Client: My target is a CdiI immunity protein domain-containing protein from Pseudomonadota: MKKIRLMPDYFCSPIWHNDEIEVGNIDLDELPISNQLKKELLSWADLFDKGLNMDDPSNSYWEEFDYEQFISMGRSLLLKLRTELGSEYQVDYYYD

The starting design is a 78-residue minibinder: PPPPSKEVFKILESMAEIILKSRETGEDAEKLIDEYLEENEEELKPRYSFEKIKAYFKKYKKKSDEELEAVLEKLKAQ

The two are predicted to dock like this:
């Protein structure tokens, strides 16, 4: 069983290894998921990138309502990931 | 949300420095960012999208020298 985590970070794929042996960022093309789900995950990652304050990155601020919506969108993607990847994968969510 | 990682700060710092170097020396900015990514490919490519890095580099290219120096000051304070 492969352990992965859905987690946003800047300029990255939103999918990460989540075990002690394999570490780091996972290219979406390495996952056995549909092209549609890949596009949705990339769009979600792009939304996170847009939150970067390029003039003062330490103050990359989100309005609470917008961030709650972002987290909710990610939860929907988490469910799709679990459905498409099946029992061979354990998919955790950073915000749980 | 948590602040960007040290690695992200270093990428942003390098972007700003490359643009200022390009303006000072006359070297092509697109060539310099490509060289930076190539020189650091082993560390960066497994984690970061070079396409996204270059898109955000273009956003910094729109800034004045004064704006970039202000950004660099904040980046180096972290």
């Amino acid at each position: 069983m492969k352990k992965i985590r859905l987690m946003p970070d800047y300029f990255c794929s939103p999918i990460w290894h989540n075990d002690e042996i394999e570490v780091g960022n996972i290219d979406l093309d390495e996952l056995p998921i549909s092209n549609q789900l890949k596009k949705e995950l990339l769009s979600w990652a792009d939304l996170f990138d847009k939150g970067l304050n390029m003039d003062d990155p330490s103050n990359s601020y989100w309005e609470e309502f917008d961030y709650e919506q972002f987290i909710s969108m990610g939860r929907s993607l988490l469910l799709k990931l679990r459905t498409e990847l099946g029992s061979e994968y354990q998919v955790d969510y950073y915000y749980d | 949300p948590p602040p960007p990682s040290k690695e992200v700060f270093k990428i942003l710092e390098s972007m700003a420095e490359i643009i200022l170097k390009s303006r000072e020396t006359g070297e092509d900015a697109e060539k310099l960012i490509d060289e930076y990514l190539e020189e650091n490919e082993e560390e960066l490519k497994p984690r970061y999208s070079f396409e996204k890095i270059k898109a955000y580099f273009k956003k910094y290219k729109k800034k004045s020298d004064e704006e970039l120096e202000a950004v660099l000051e904040k980046l180096k304070a972290q």

Where do they meet?

Consultant: Mostly along the target's loops. Target Tyr10, Phe11, Leu52, Met54 and Pro57 offer hydrophobic surface, accompanied by the acidic Asp9, Asp46, Asp49, Asp55 and Asp56. The binder engages them with helices 1, 3 and 4 and several loops. All structures and binding outcomes here are computed, not measured.

Client: What happens in the first round, with Y48E/L75Q?

Consultant: It is predicted to bind far more weakly than the start, which stays the best design so far. Binder Tyr48, in a loop, originally rests against target Phe11 and Cys12, and binder Leu75, in helix 4, against target Pro57. The variant cannot be placed reliably, so its contacts are unknown. Putting polar groups against hydrophobic surface is a plausible cost, but either mutation could be responsible.

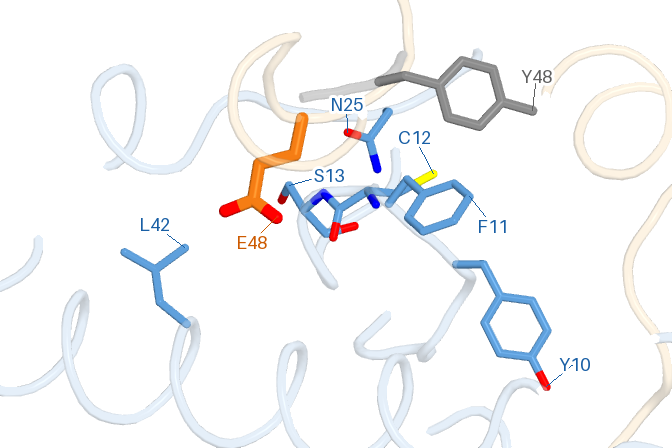
Y48E laid onto the earlier design's pose near target Phe11 and Cys12, with the old side chain gray, the new one orange and target residues blue. Here and below, any dashes link polar atoms that lie close in one sampled model; the text follows the consensus of the predictions, so the two can differ.

Client: What about L12F/Y56W, in helices 1 and 3?

Consultant: That pair is predicted to bind more weakly. Binder Phe12 keeps leucine's contacts with target Phe11, Leu52 and Pro57 but loses Met54. Binder Trp56 adds target Leu52 while giving up tyrosine's hydrogen bond to the target Asp49 backbone. Contacts also shift at the binder's N-terminus, so the larger rings may disturb the overall fit.

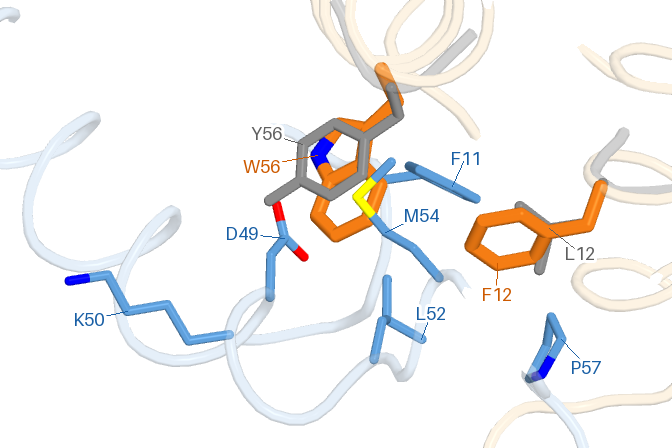
L12F/Y56W beside target Phe11, Asp49, Leu52 and Met54.

Client: And Y48F on its own?

Consultant: This one is predicted to bind more tightly and becomes the best design so far. The ring still touches target Phe11 and Cys12, now without its hydroxyl. Elsewhere, binder Val8 gains target Phe11, and binder Tyr56 loses its hydrogen bond to target Asp49. My inference is that a purely hydrophobic ring suits this spot, since taking a hydroxyl out of water is costly unless it finds a partner.

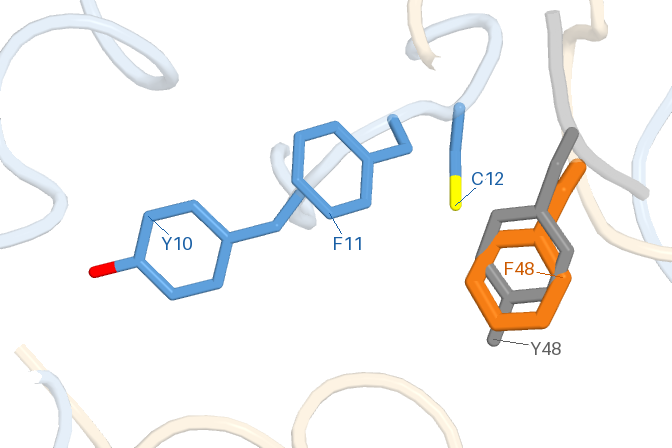
Y48F with target Tyr10, Phe11 and Cys12.

Client: With Phe48 carried forward, how does K52M do in helix 3?

Consultant: Predicted binding is about the same, so lysine stays. Binder Lys52 touches target Phe11 and Cys12 and forms salt bridges with Asp46 and Asp49. Methionine keeps target Phe11 and reaches Ala45, but cannot form those bridges. Binder Lys59 picks up a bridge to target Asp46, which may compensate.

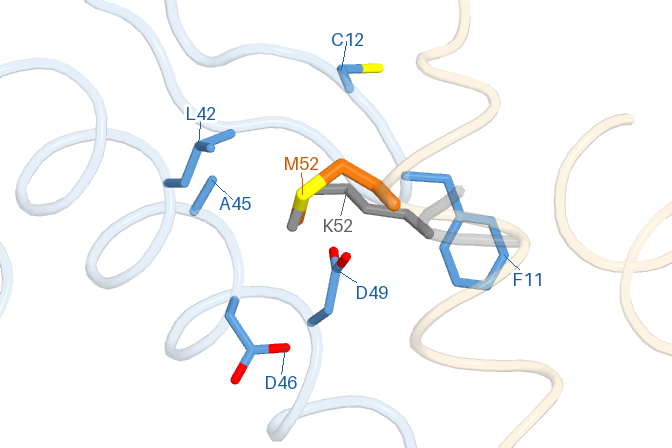
K52M near target Phe11, Ala45, Asp46 and Asp49.

Client: What comes of P1N/F48Y?

Consultant: The variant is predicted to bind more weakly. Binder Pro1 lies against target Trp62 and Tyr67, whereas asparagine touches target Tyr61 and Tyr67 and hydrogen bonds to the Trp62 backbone. Binder Tyr48 keeps target Phe11 but loses Cys12. The result fits a preference for phenylalanine there, though the asparagine may contribute.

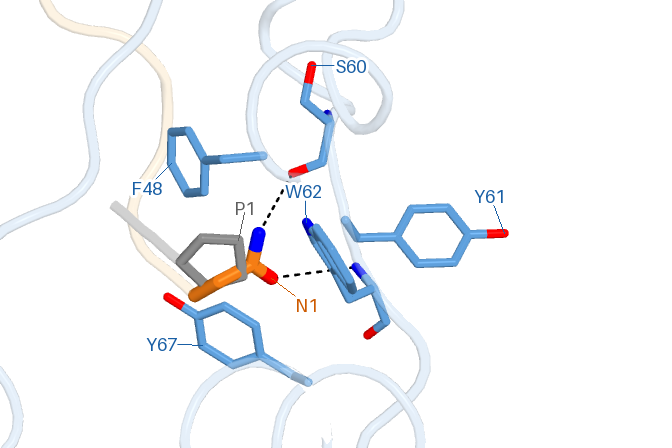
P1N alongside target Tyr61, Trp62 and Tyr67.

Client: How about F9Y/Q78F, in helix 1 and at the C-terminus?

Consultant: With these, the design is predicted to bind far more weakly. Binder Phe9 contacts target Pro57 and Ser58; tyrosine keeps the proline and hydrogen bonds to the serine's backbone. Binder Gln78 only grazes target Ser58, and phenylalanine finds no lasting partner, perhaps leaving a hydrophobic ring exposed. Binder Pro1 also loses target Tyr67, and binder Val8 loses target Tyr10. This round cannot separate the two mutations.

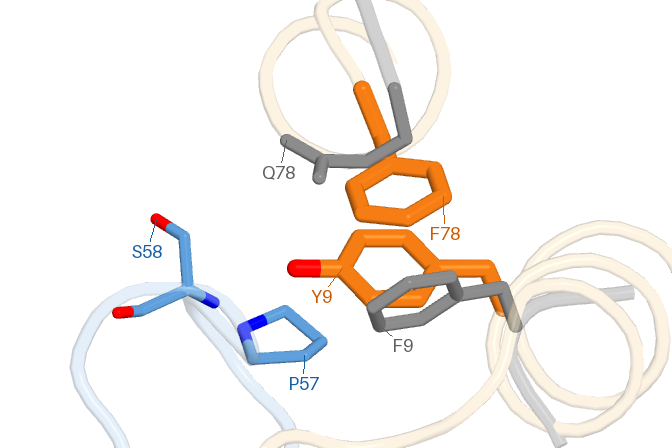
F9Y/Q78F with target Pro57 and Ser58.

Client: And F9I/K74R?

Consultant: It is predicted to bind more weakly than the best design so far. Binder Ile9 retains target Pro57 but loses the ring's contact with Ser58. In helix 4, binder Arg74 touches target Asp56, as lysine does, and adds a hydrogen bond to the Asp55 backbone. That bond may not repay the loss of a broad aromatic face against proline.

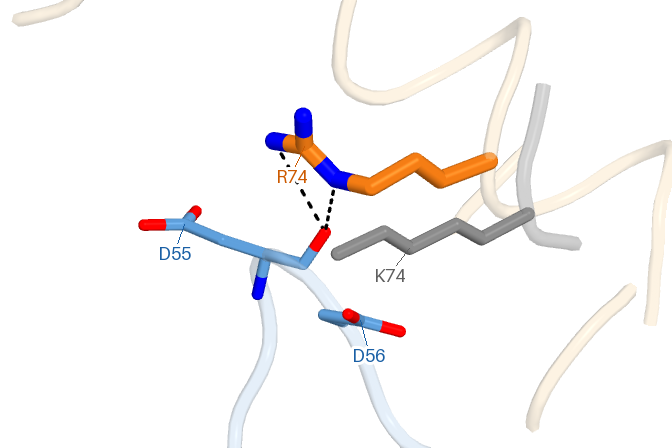
K74R next to target Asp55 and Asp56.

Client: What does P1F do at the N-terminus?

Consultant: The mutant is predicted to bind more weakly. Phenylalanine keeps proline's contacts with target Trp62 and Tyr67 and adds the target's Phe48, while the binder's own Phe48 loses target Cys12. The contacts give no clear explanation, but touching more aromatic residues does not guarantee a gain.

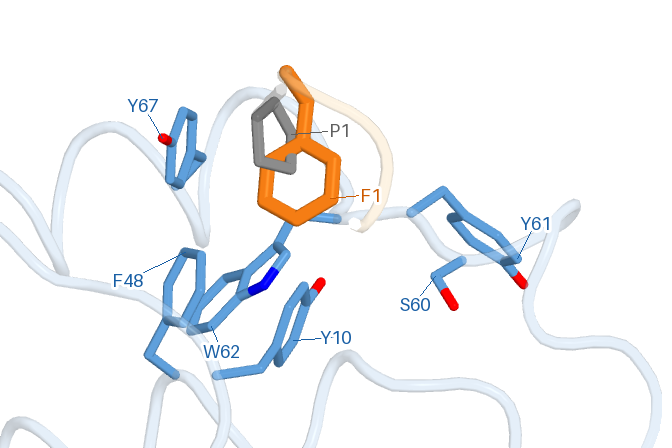
P1F among target Phe48, Trp62 and Tyr67.

Client: What about R47V, in the loop before helix 3?

Consultant: This too is predicted to bind more weakly. Binder Arg47 forms a salt bridge with target Asp9 and lies against Trp16. Valine merely brushes target Cys12, Trp16 and Asn25. Arginine probably suits the site by supplying both a charge for the acid and a long side chain for the ring.

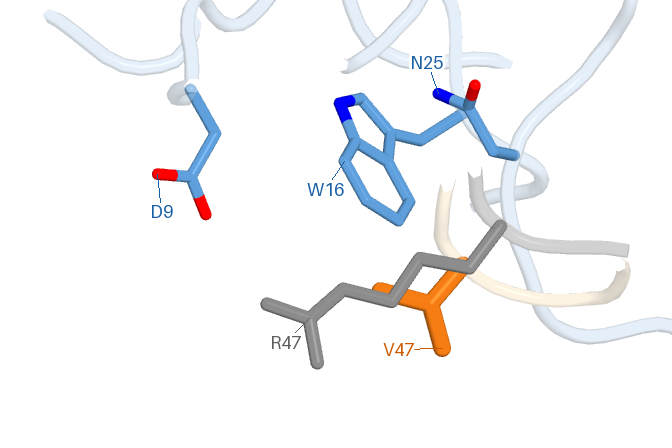
R47V near target Asp9, Trp16 and Asn25.

Client: How does F9S/K52N fare?

Consultant: Together they give a design predicted to bind more weakly. Binder Ser9 loses the ring's hold on target Pro57 and Ser58. Binder Asn52 keeps target Phe11, but has a hydrogen bond to Asp49 in place of the salt bridges. Since K52M sheds those bridges with little effect, I suspect the missing ring, although asparagine may carry its own cost.

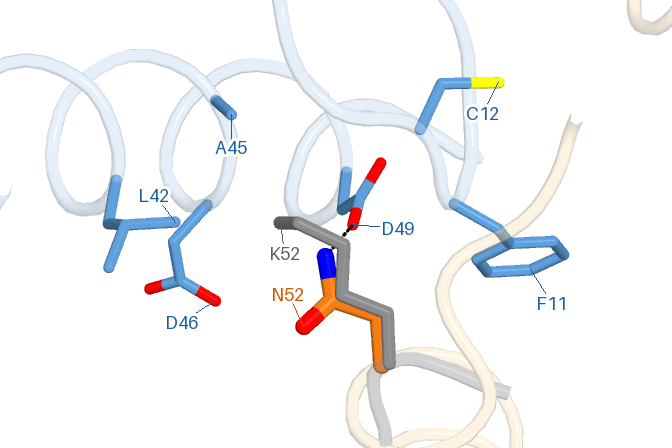
K52N beside target Phe11, Asp46 and Asp49.

Client: And L75I, in helix 4?

Consultant: The isoleucine version is predicted to bind more weakly. Both side chains touch target Pro57, so the contacts do not explain it. Isoleucine branches closer to the backbone, which might fit the helix or the proline less well.

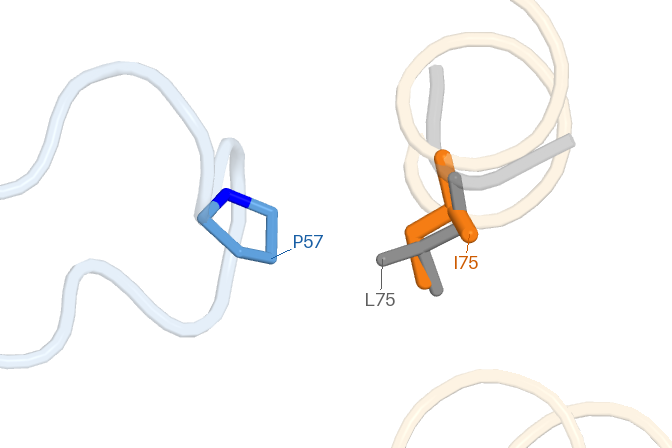
L75I with target Pro57.

Client: What happens with I11R/V71L, in helices 1 and 4?

Consultant: The pair is predicted to bind more tightly, and both mutations join Phe48 in the best design so far. Binder Ile11 touches target Phe11, while arginine has no stable target partner. Binder Val71 sits against target Asp55, whereas leucine meets Pro57, plausibly a better match for a hydrophobic side chain. Binder Lys74 also gains a hydrogen bond to the target Asp55 backbone, though binder Phe48 and Ile53 lose target Cys12 and Phe11, respectively. Neither mutation can be credited alone.

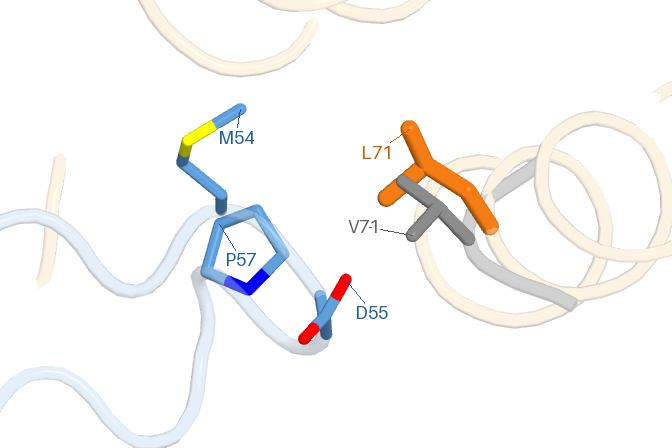
V71L near target Met54, Asp55 and Pro57.

Client: From there, what does F48Y/Q78M give?

Consultant: A design predicted to bind far more weakly. Either ring at binder position 48 touches target Phe11, and binder Met78 makes fuller contact with target Ser58 than glutamine does. However, binder Tyr56 trades target Leu52 for Asp49, and binder Lys59 and Lys63 lose target Met54. The restored hydroxyl may again be unfavorable, but this is also another large drop involving a hydrophobic replacement for binder Gln78.

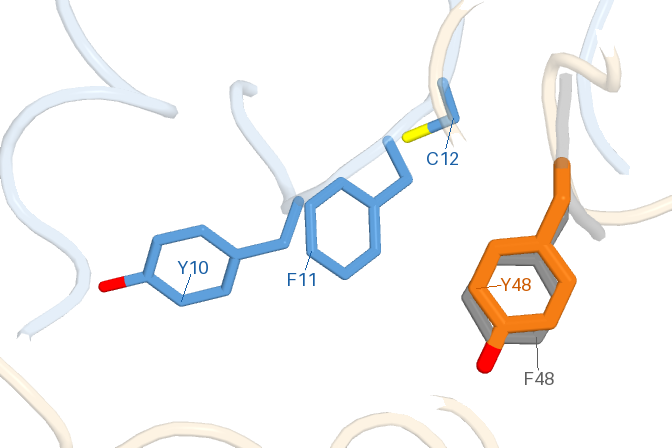
F48Y beside target Tyr10, Phe11 and Cys12.

Client: How about Y56Q/K63F, in helix 3 and the following loop?

Consultant: This variant is predicted to bind more tightly, so both mutations are carried forward. Binder Tyr56 touches target Phe11, Leu52 and Met54, of which glutamine keeps only Phe11. Binder Phe63 lies against target Met54 and Asp55, giving up lysine's salt bridge to the latter. Binder Ile53 regains target Phe11, while binder Glu67 comes near target Asp55, a potentially repulsive pairing. A ring against methionine may outweigh these costs, but neither mutation is isolated.

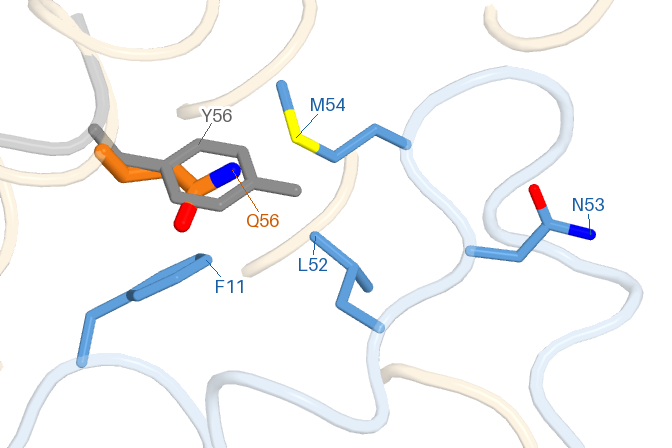
Y56Q with target Phe11, Leu52 and Met54.

Client: What does F9Y do by itself?

Consultant: Predicted binding is essentially unchanged, and binder Phe9 stays. Tyrosine keeps target Ser58 but loses Pro57, so either ring seems acceptable even without that proline contact. This points toward Q78F in the earlier pairing, although the surrounding design now differs.

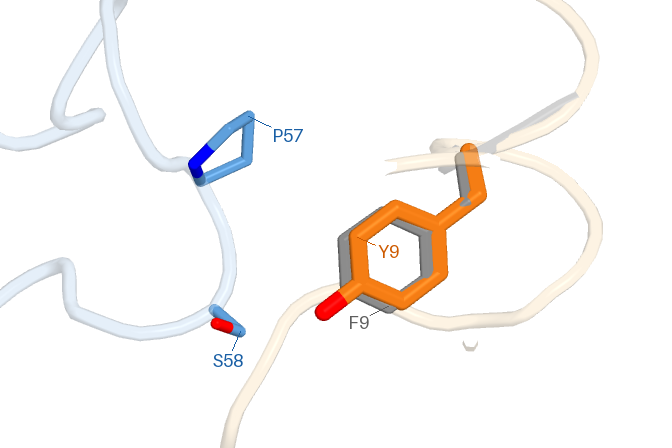
F9Y next to target Pro57 and Ser58.

Client: And Y60W, in helix 3?

Consultant: With tryptophan, the design is predicted to bind far more weakly. Both residues touch target Met54 and hydrogen bond to its backbone. Elsewhere, binder Ile53 loses target Phe11, and binder Glu67 is no longer close to target Asp55. These changes hardly explain so large a drop; perhaps the bulkier ring alters how the helix sits.

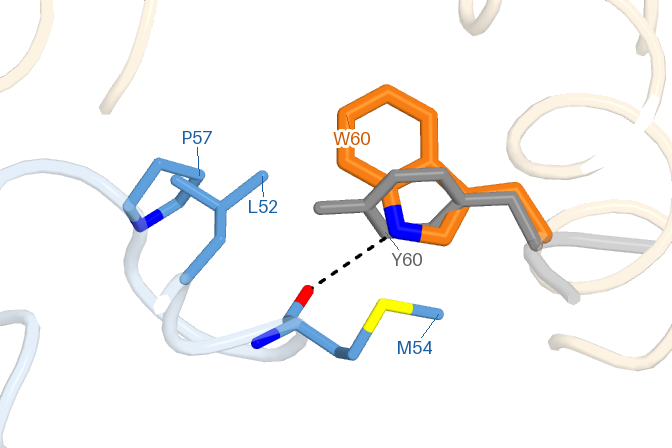
Y60W alongside target Leu52, Met54 and Pro57.

Client: What about K45L/P46S, where helix 2 runs into a loop?

Consultant: It is predicted to bind about as tightly as the best design so far and is not kept. Neither lysine nor leucine at binder position 45 engages the target consistently. Binder Ser46 preserves proline's hydrogen bond with target Asn25. That bond joins the two backbones, which may be why the side chain can vary.

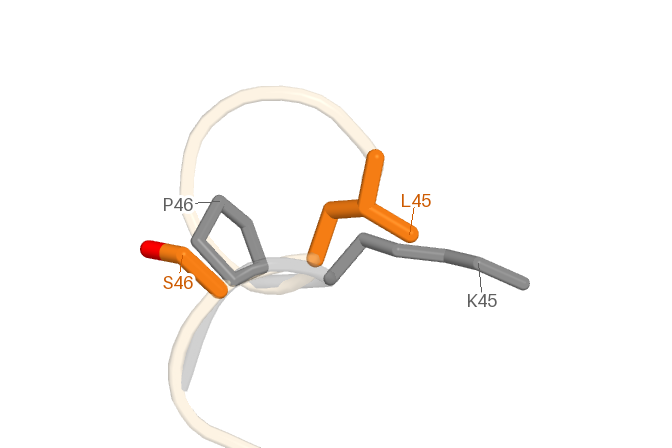
K45L/P46S, with no target residue close enough to be drawn.

Client: How does K59R/Y60R do in helix 3?

Consultant: That combination is predicted to bind far more weakly. Binder Lys59 and Tyr60 both rest against target Met54, and neither arginine does. Binder Arg59 only skims target Asp49 and Lys50, while binder Arg60 exchanges tyrosine's hydrogen bond for a salt bridge with target Asp55. Binder Leu75 also loses target Pro57. The new charge pair appears a poor substitute for covering the methionine.

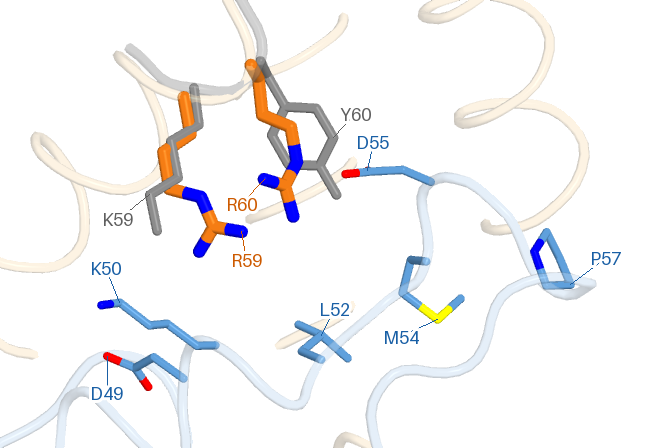
K59R/Y60R near target Asp49, Lys50, Met54 and Asp55.

Client: Which design is best overall?

Consultant: The one carrying I11R/Y48F/Y56Q/K63F/V71L, which is predicted to bind far more tightly than the start and has a confidently modelled interface. Its sequence is: PPPPSKEVFKRLESMAEIILKSRETGEDAEKLIDEYLEENEEELKPRFSFEKIKAQFKKYKKFSDEELEALLEKLKAQ

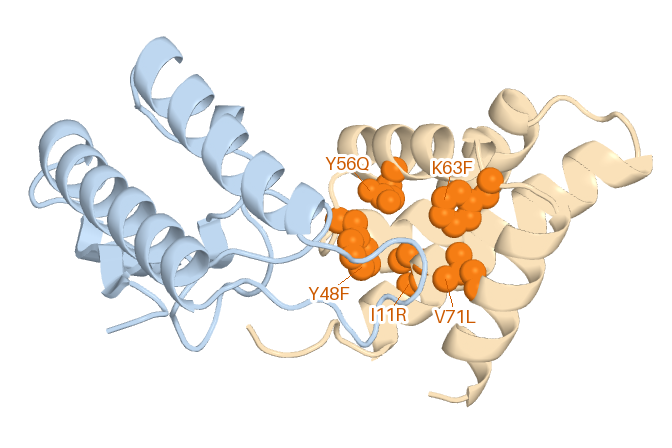
The whole final complex, with the target pale blue, the binder pale orange and side chains that differ from the start as orange spheres.

Client: So what does this target want from a binder?

Consultant: The predictions favor well-fitted hydrophobic cover over target Phe11, Met54 and Pro57. Around target Phe11, that means phenylalanine rather than tyrosine at binder position 48, supported by binder Val8, Leu12 and Ile53 and a backbone hydrogen bond from Ser49. At target Met54, they favor binder Tyr60, with its ring contact and hydrogen bond, and binder Phe63 in combination with Gln56. Around target Pro57 and Ser58, they favor an aromatic ring at binder position 9, leucine at 75, and leucine at 71 in combination with Arg11.

Charge matters selectively. Binder Arg47, by target Asp9 and Trp16, is worth keeping, while binder position 52 accepts methionine, and positions 45 and 46 tolerate some change.

The predictions argue against tryptophan at binder position 60, phenylalanine at 1, valine at 47 and isoleucine at 75. Paired mutations suggest, less firmly, avoiding charge at 48 or 60, extra bulk at 12 and 56, and hydrophobic residues at 78. On this surface, a side chain's shape appears to matter more than its size or an added contact.